Designing a minibinder for an Hpt domain protein

How can a small protein cover greasy side chains while also satisfying the charged and polar groups around them? That is the problem posed by this mostly helical site on the Hpt domain protein from Planctomycetes bacterium K23_9, where methionine, leucine and phenylalanine lie among glutamates, serines and arginines.

Target sequence: MTVAASPKSESIIDIDQALTFTGGDPEMLLSVAELFSEEGPLQLQAIGQSIDDVDAAGIQRTAHQLKGSVVIFGADRTAKAALDVEMMARSGDLSEISNAWMALQSEMKKLFAELKELPDRLASSNEDQIK

Starting binder, 77 residues: MNPPAKFLRNLYDKLFQKVVDNPDLSRTDIQNAILDLEFIIKLSKRELAKAKSEENKKDFKEIIKDLKDLKKELEAQ

A model of the two together, with the target as the first chain:
């Protein structure tokens, strides 16, 4: 398989879903994105701290919070990664927590990068609609 | 009500209804609700700071008050 394996659809943020979630208001979506760019790293740090403390209740609580936040952006891959961490903590079986944690950090890095590009993506979408 | 205020009011209503409908919320669920309220309060304060009309400012102030009251109620549990 040589070329077709690089799909454009690997975007983390689903803009149409995110706009629907924020009432169709691009300025509200940007406001949420700006706040999450500040708060999201702190939420991620809280998960890491709970894992270091082997605090299953803390892991469950903080992963649940992060999952709820990223759903606003239609970030299904990131939400899935957070859910995996949450479910491991809820079950009490932390044997794969290091792998799930690494996957979540990887998806969050991609989400943060796309949040930085979101103003440009929304501006490009408006330009296309005007044309 | 302007669209940002309507969105924030909807978030408040969903959290309020969750609390009312579930008197047996776990400590974890209560803590998560408090964290959600803190995020929404911060978002609402940012919208208030951007509001230009007195009516929009009033809407955001009322939403912030309701959010803070619910947070205080949950913290008392």

All structures and binding changes here are computed predictions, and none has been confirmed by measurement. Replacements are always in the binder, and each variant is compared with the baseline, the best design up to that point.

1. Q: How does changing Thr28 to Gln and Glu47 to Asp affect binding? A: It sharply erodes predicted binding, so the baseline stays. Both positions lie in the binder's second helix. Thr28 has no steady partner, while Glu47 rests against target Met28 and hydrogen-bonds to target Ser31. The shorter aspartate may not reach as well, but the variant cannot be placed reliably on the target, and neither replacement can be singled out.

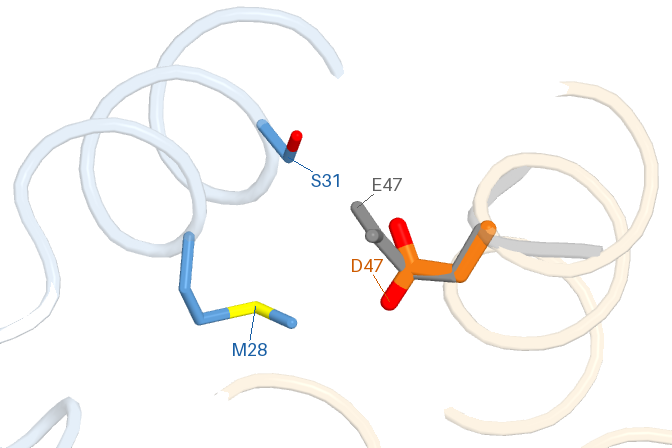
Glu47 to Asp near target Met28 and Ser31, with the variant overlaid on the earlier pose, the old side chain gray, the new one orange and target residues blue. Throughout, dashed lines are the polar contacts of just the one model drawn; the text counts only contacts that most of the models share.

2. Q: True or false: Leu35 to Arg with Phe39 to Met strengthens binding. A: False; predicted binding gets far weaker, and both are dropped. In the baseline's second helix, Leu35 lies against target Gln65, and Phe39 against target Leu35 and Glu39. The variant has no trustworthy bound arrangement. Adding a charge to the interface while removing an aromatic ring may spoil the fit.

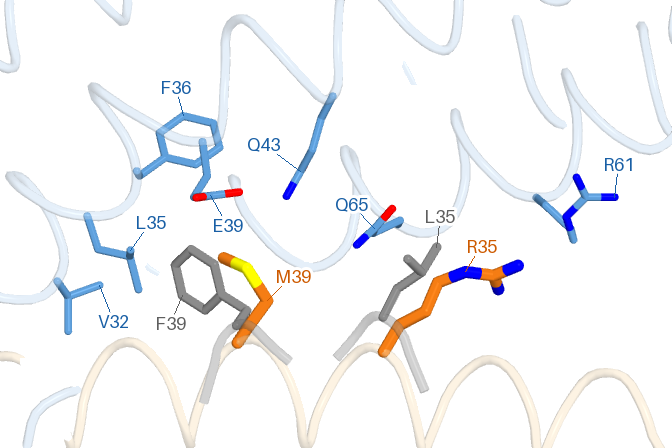
Leu35 to Arg and Phe39 to Met, with target residues including Leu35, Glu39, Arg61 and Gln65.

3. Q: Does Thr28 to Met cost us anything in binding? A: No real cost; predicted binding holds about level. Threonine makes no lasting contact, and the longer methionine only grazes target Gln60 and Arg61, apparently too lightly to matter. The baseline keeps Thr28.

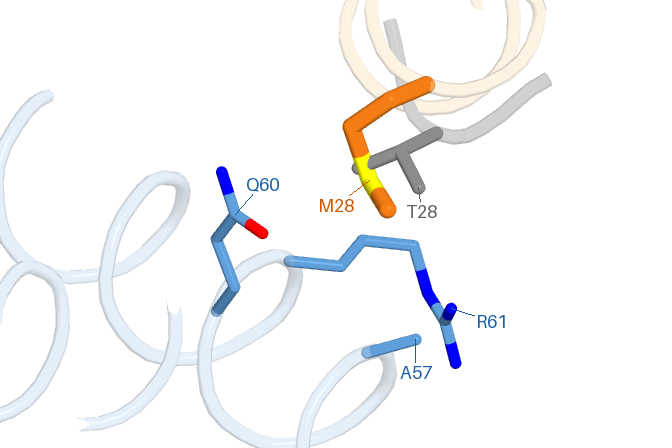
Thr28 to Met beside target Ala57, Gln60 and Arg61.

4. Q: Would Asp36 to Glu with Arg46 to Tyr be a step backward? A: Yes, modelled binding worsens, and neither is kept. Both sit in the second helix, where Asp36 has no steady contact and Glu36 merely brushes target His64. Arg46 forms salt bridges with target Glu34 and Glu38 and leans on target Leu35. Tyrosine instead lies against target Ser31 and Glu34, hydrogen-bonding to the latter. The lost charge pairing is a plausible cause.

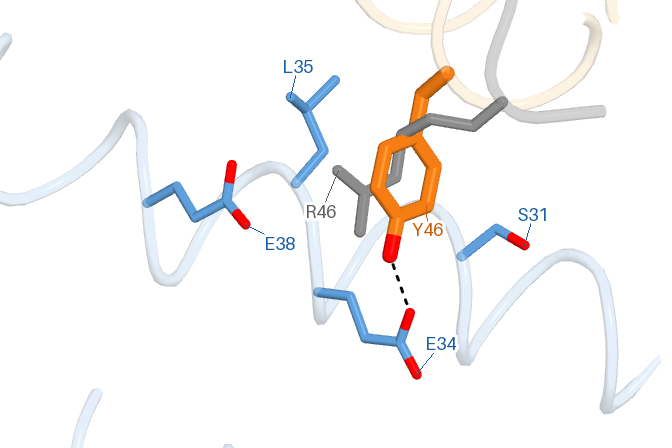
Arg46 to Tyr among target Ser31, Glu34, Leu35 and Glu38.

5. Q: Tell me if Arg46 to Tyr alone compromises binding. A: Yes, predicted binding is compromised, so the baseline keeps arginine. Tyrosine again trades the salt bridges for contact with target Ser31 and a hydrogen bond to target Glu34, and binder Lys42 loses touch with target Leu35. In this background, a neutral ring seems a poor exchange for a positive charge beside the target's glutamates.

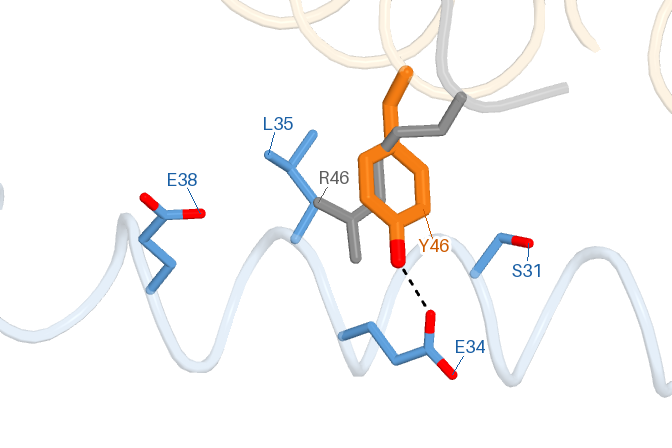
Arg46 to Tyr, with target Ser31, Glu34, Leu35 and Glu38.

6. Q: What does Phe39 to Trp do to binding? A: It boosts predicted binding, and Trp39 joins the baseline. Tryptophan preserves the contacts with target Leu35 and Glu39 and also reaches target Phe36 and Ser69, so its larger ring probably fills this area more completely. Polar links appear along the same binder helix: Asp29 forms a salt bridge with target Arg90, while Asn32 and Asp36 hydrogen-bond to target Gln60 and His64, respectively.

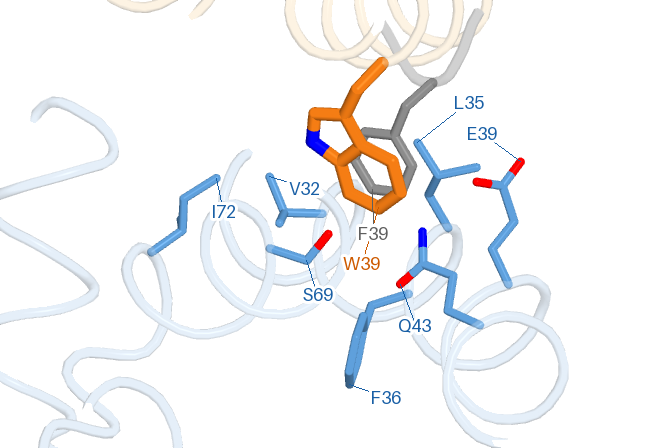
Phe39 to Trp amid target residues including Leu35, Phe36, Glu39 and Ser69.

7. Q: True or false: Ser26 to Arg with Arg46 to Tyr strengthens binding. A: False; computed binding weakens, and the baseline stands. Ser26, in a binder loop, skims target Arg90, whereas arginine there finds no steady partner, perhaps because like charges repel. Tyr46 gives up the salt bridges as before. The links from binder Asp29 to target Arg90 and binder Asn32 to target Gln60 also disappear. Either replacement could contribute.

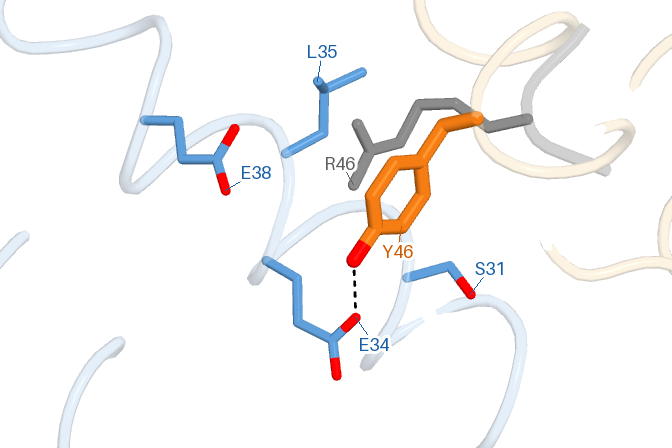
Arg46 to Tyr facing target Ser31, Glu34, Leu35 and Glu38.

8. Q: Is there a binding cost to changing Glu47 to Val? A: Yes, some predicted binding is lost, and Glu47 stays. Valine still touches target Met28, but its side chain cannot hydrogen-bond to target Ser31. New contacts, from binder Leu8 to target Met28 and binder Arg46 to target Ser31 and Glu34, do not make up the difference. This suggests that glutamate's polar tip is useful here.

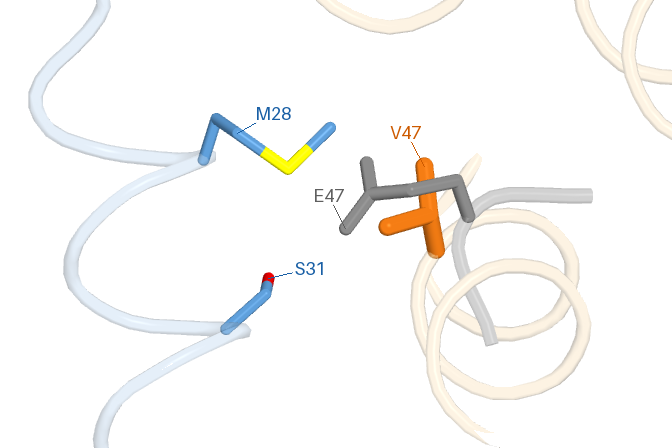
Glu47 to Val next to target Met28 and Ser31.

9. Q: Would Pro3 to Asp with Leu35 to Lys set this binder back? A: Yes, predicted binding worsens greatly, and both are discarded. Pro3, at the start of the first helix, lightly touches target Asp25; aspartate makes no steady contact. Binder Leu35 rests against target Arg61 and Gln65, whereas lysine only grazes the glutamine. Binder Trp39 shifts from target Phe36 and Glu39 toward target Val32 and Ile72. Each replacement puts a charge near a like charge, so repulsion may be at work.

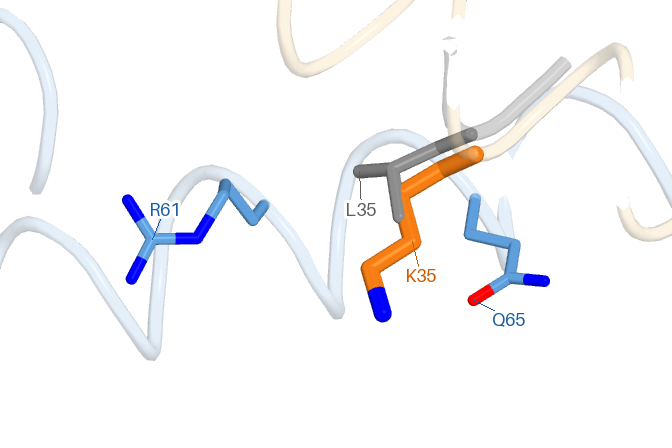
Leu35 to Lys beside target Arg61 and Gln65.

10. Q: Tell me whether Pro4 to Gly with Arg46 to Tyr compromises binding. A: It doesn't; predicted binding strengthens, and both enter the baseline. Pro4, in the first helix, touches target Met28. Glycine, which has the backbone NH that proline lacks, instead makes a backbone hydrogen bond to target Asp25. Binder Pro3 settles against that aspartate, and binder Leu8 against target Met28. Tyr46 makes its earlier contacts and this time also reaches target Leu35. A better-seated first helix may offset the lost salt bridges, although Gly4 is not tested alone.

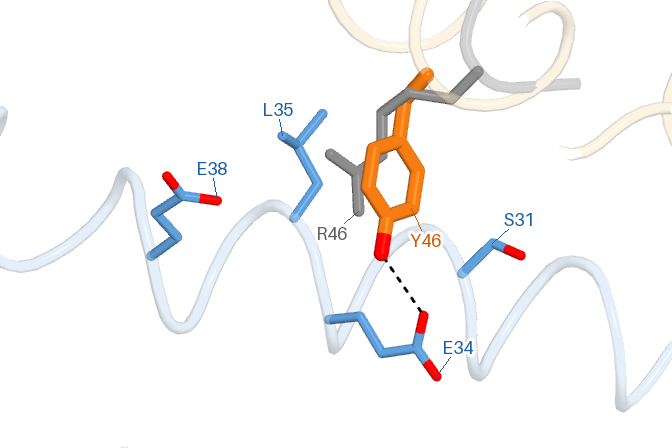
Arg46 to Tyr alongside target Ser31, Glu34, Leu35 and Glu38.

11. Q: Explain briefly how Leu8 to Phe with Leu43 to Phe changes binding. A: The pair severely erodes modelled binding, so both leucines stay. Position 8 touches target Met28 either way. In the second helix, Phe43 keeps target Val32 and Leu35 as neighbours but exchanges target Met28 for Ile72. Binder Trp39 and Lys42 lose target Leu35, and binder Pro3 loses target Asp25. The added bulk may push these side chains out of place.

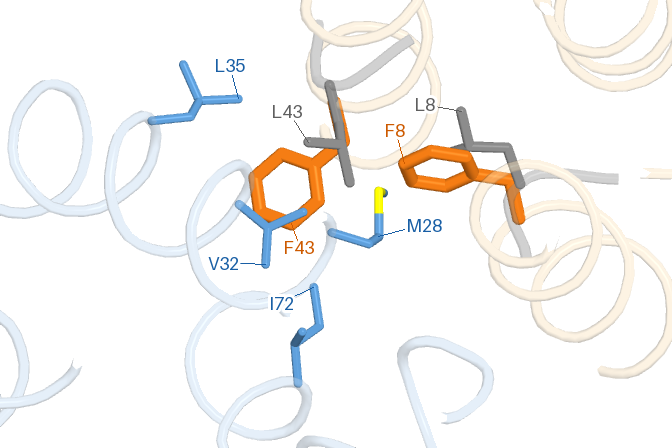
Leu8 to Phe and Leu43 to Phe, with target Met28, Val32, Leu35 and Ile72.

12. Q: True or false: Leu35 to His strengthens binding. A: False; binding is predicted to be far weaker, and leucine is retained. Binder Leu35 now lies against target Arg61 and His64, while histidine contacts only the arginine. Binder Lys42 also loses its close fit with target Leu35 and Glu39. A flat, polar ring seems a poor substitute for a branched, nonpolar side chain.

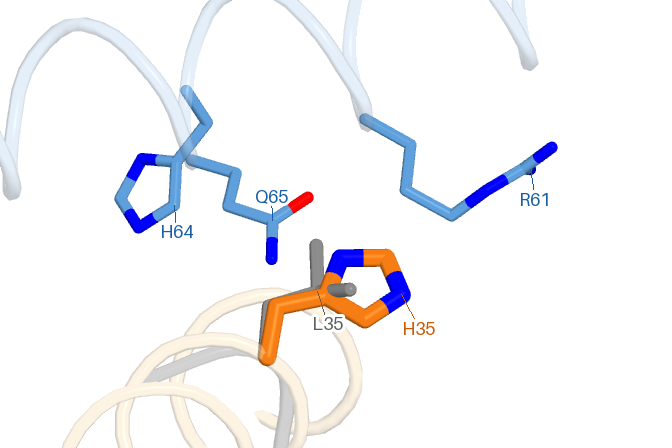
Leu35 to His near target Arg61, His64 and Gln65.

13. Q: Does Leu35 to Tyr cost us any binding? A: Yes, much of the predicted binding is lost, and the baseline is unchanged. Tyrosine also keeps target Arg61 but misses target His64, and binder Lys42 and Tyr46 come away from target Leu35. Together with the histidine result and the pairs containing arginine or lysine, this suggests that both leucine's shape and its nonpolar character matter.

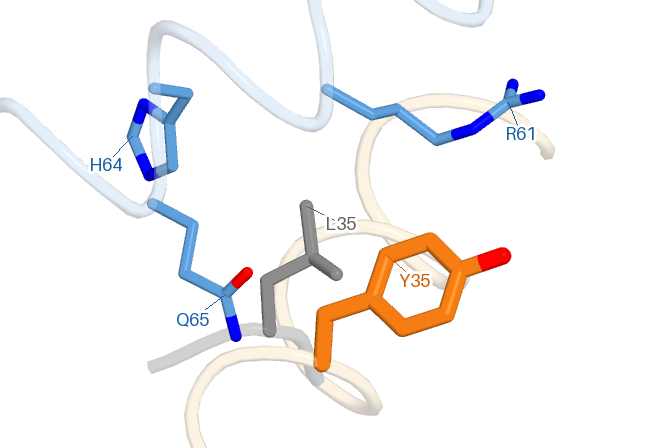
Leu35 to Tyr near target Arg61, His64 and Gln65.

14. Q: Would Asp29 to Gly with Glu38 to Lys be a step backward? A: Yes, a large one for predicted binding, so neither is adopted. Binder Asp29 only brushes target Arg90 in this baseline, glycine has no steady contact, and binder position 38 has none before or after. Yet binder Leu35 and Asp36 lose their interactions with target His64, and binder Trp39 loses target Ser69. The direct contacts explain little; glycine's flexibility or the reversed charge might unsettle the second helix.

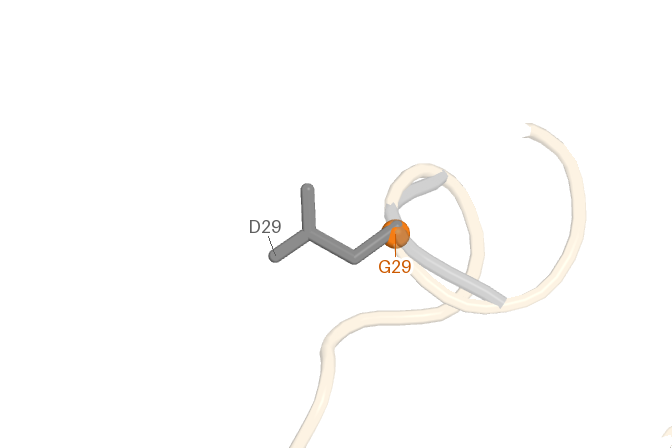
Asp29 to Gly, with the old binder overlaid on the new pose and no target residue near enough to draw.

15. Q: Tell me if Phe7 to Glu with Tyr46 to Gln compromises binding. A: Yes, computed binding is badly compromised, and both rings stay. Phe7, in the first helix, nestles against target Phe21, Thr22 and Met28, while glutamate keeps only the threonine. Gln46 touches target Leu35 and hydrogen-bonds to the backbone of target Ser31, but lets go of target Glu34. A charge on the largely greasy patch is probably costly, though the two effects cannot be separated.

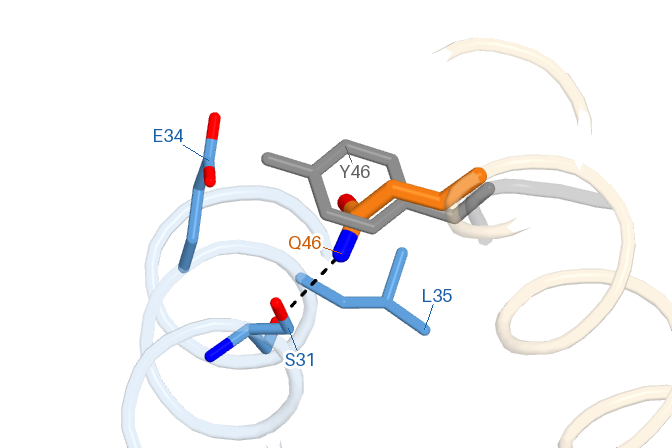
Tyr46 to Gln beside target Ser31, Glu34 and Leu35.

16. Q: How do Lys42 to Tyr and Leu43 to Tyr together change binding? A: They erode predicted binding drastically and are set aside. In the second helix, Lys42 lies along target Leu35 and forms a salt bridge with target Glu39, while Leu43 meets target Met28, Val32 and Leu35. The variant's placement is too uncertain to give new contacts. Lost charge pairing and crowding by the rings are both possible causes.

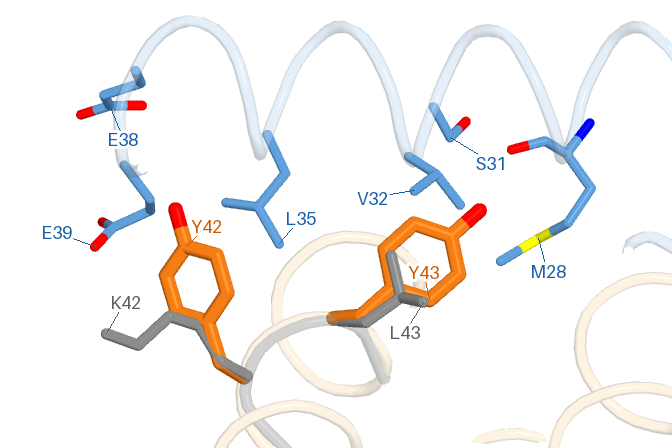
Lys42 to Tyr and Leu43 to Tyr overlaid on the earlier pose, with target residues including Met28, Val32, Leu35 and Glu39.

17. Q: True or false: Trp39 to Tyr with Leu43 to Phe strengthens binding. A: False; modelled binding gets weaker, and the baseline holds. Tyr39 retains target Glu39 and Ser69 but loses the nonpolar target Leu35 and Phe36. Phe43 keeps leucine's partners and adds target Ser31, while binder Pro3, Leu8 and Lys42 each lose contact with the target's Asp25, Met28 and Leu35, respectively. There may be too little ring at one position and too much at the other.

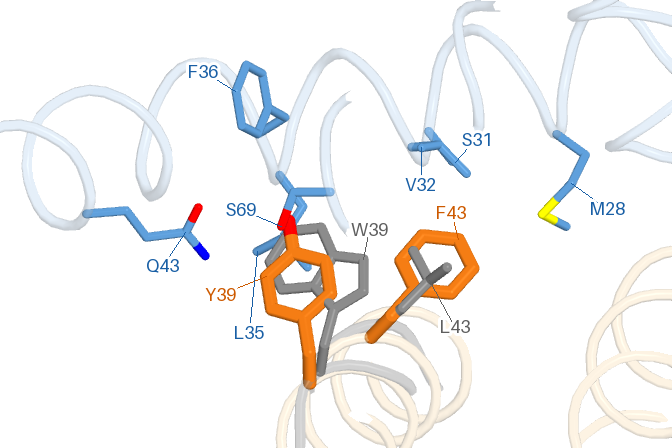
Trp39 to Tyr and Leu43 to Phe, with target residues including Met28, Ser31, Leu35, Phe36 and Ser69.

18. Q: Do Pro3 to Lys and Lys18 to Tyr cost us anything in binding? A: No, predicted binding improves, and both are kept. Lys3 rests against target Asp25, as proline does in the baseline, and position 18, later in the first helix, has no steady target contact in either form. A positive charge near the aspartate could help, but the contacts do not explain the gain or show which replacement supplies it.

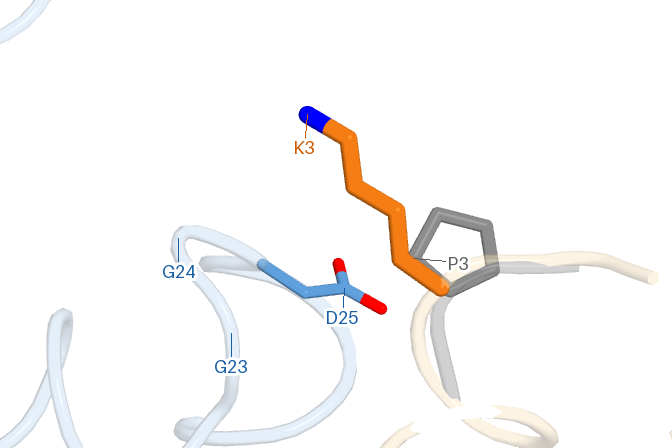
Pro3 to Lys beside target Gly23, Gly24 and Asp25.

Variant 18 is the best design overall and is predicted to bind far better than the start. It carries Pro3 to Lys, Pro4 to Gly, Lys18 to Tyr, Phe39 to Trp and Arg46 to Tyr.

Final sequence: MNKGAKFLRNLYDKLFQYVVDNPDLSRTDIQNAILDLEWIIKLSKYELAKAKSEENKKDFKEIIKDLKDLKKELEAQ

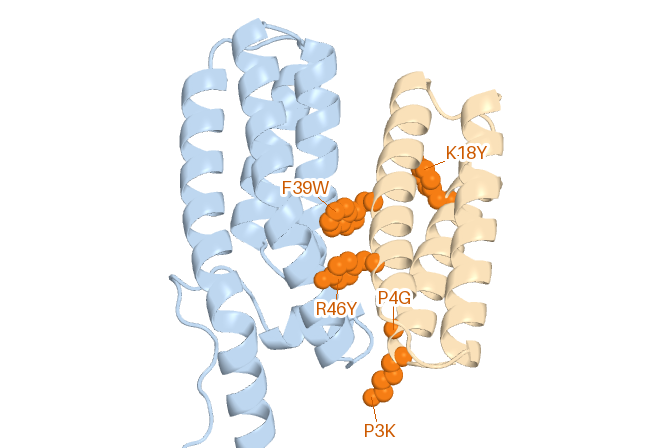
The whole final complex, with the target pale blue, the binder pale orange and side chains that differ from the start as orange spheres.

What does this target want from a binder? The predictions favor a closely fitted nonpolar core. On the binder's second helix, that means tryptophan at 39, reaching target Leu35 and Phe36; leucine at 35, against target Arg61 and His64; and leucine at 43, against target Val32 and Leu35. From the first helix, Phe7 and Leu8 cover the patch around target Met28. Single replacements support the choices at 35 and 39, while the others rest on paired changes.

Around that core, the predictions favor matched polar partners: binder Lys42 for target Glu39, binder Glu47 for target Ser31, and binder Asp29, Asn32 and Asp36 for target Arg90, Gln60 and His64. Binder Gly4 offers its backbone to target Asp25, and tyrosine at binder position 46 is favored only in its company.

The predictions argue against rings or positive charges at binder position 35, and against valine in place of Glu47. With less certainty about the individual cause, they also disfavor aromatic bulk at binder position 43, a negative charge at 7, and glycine at 29 combined with lysine at 38.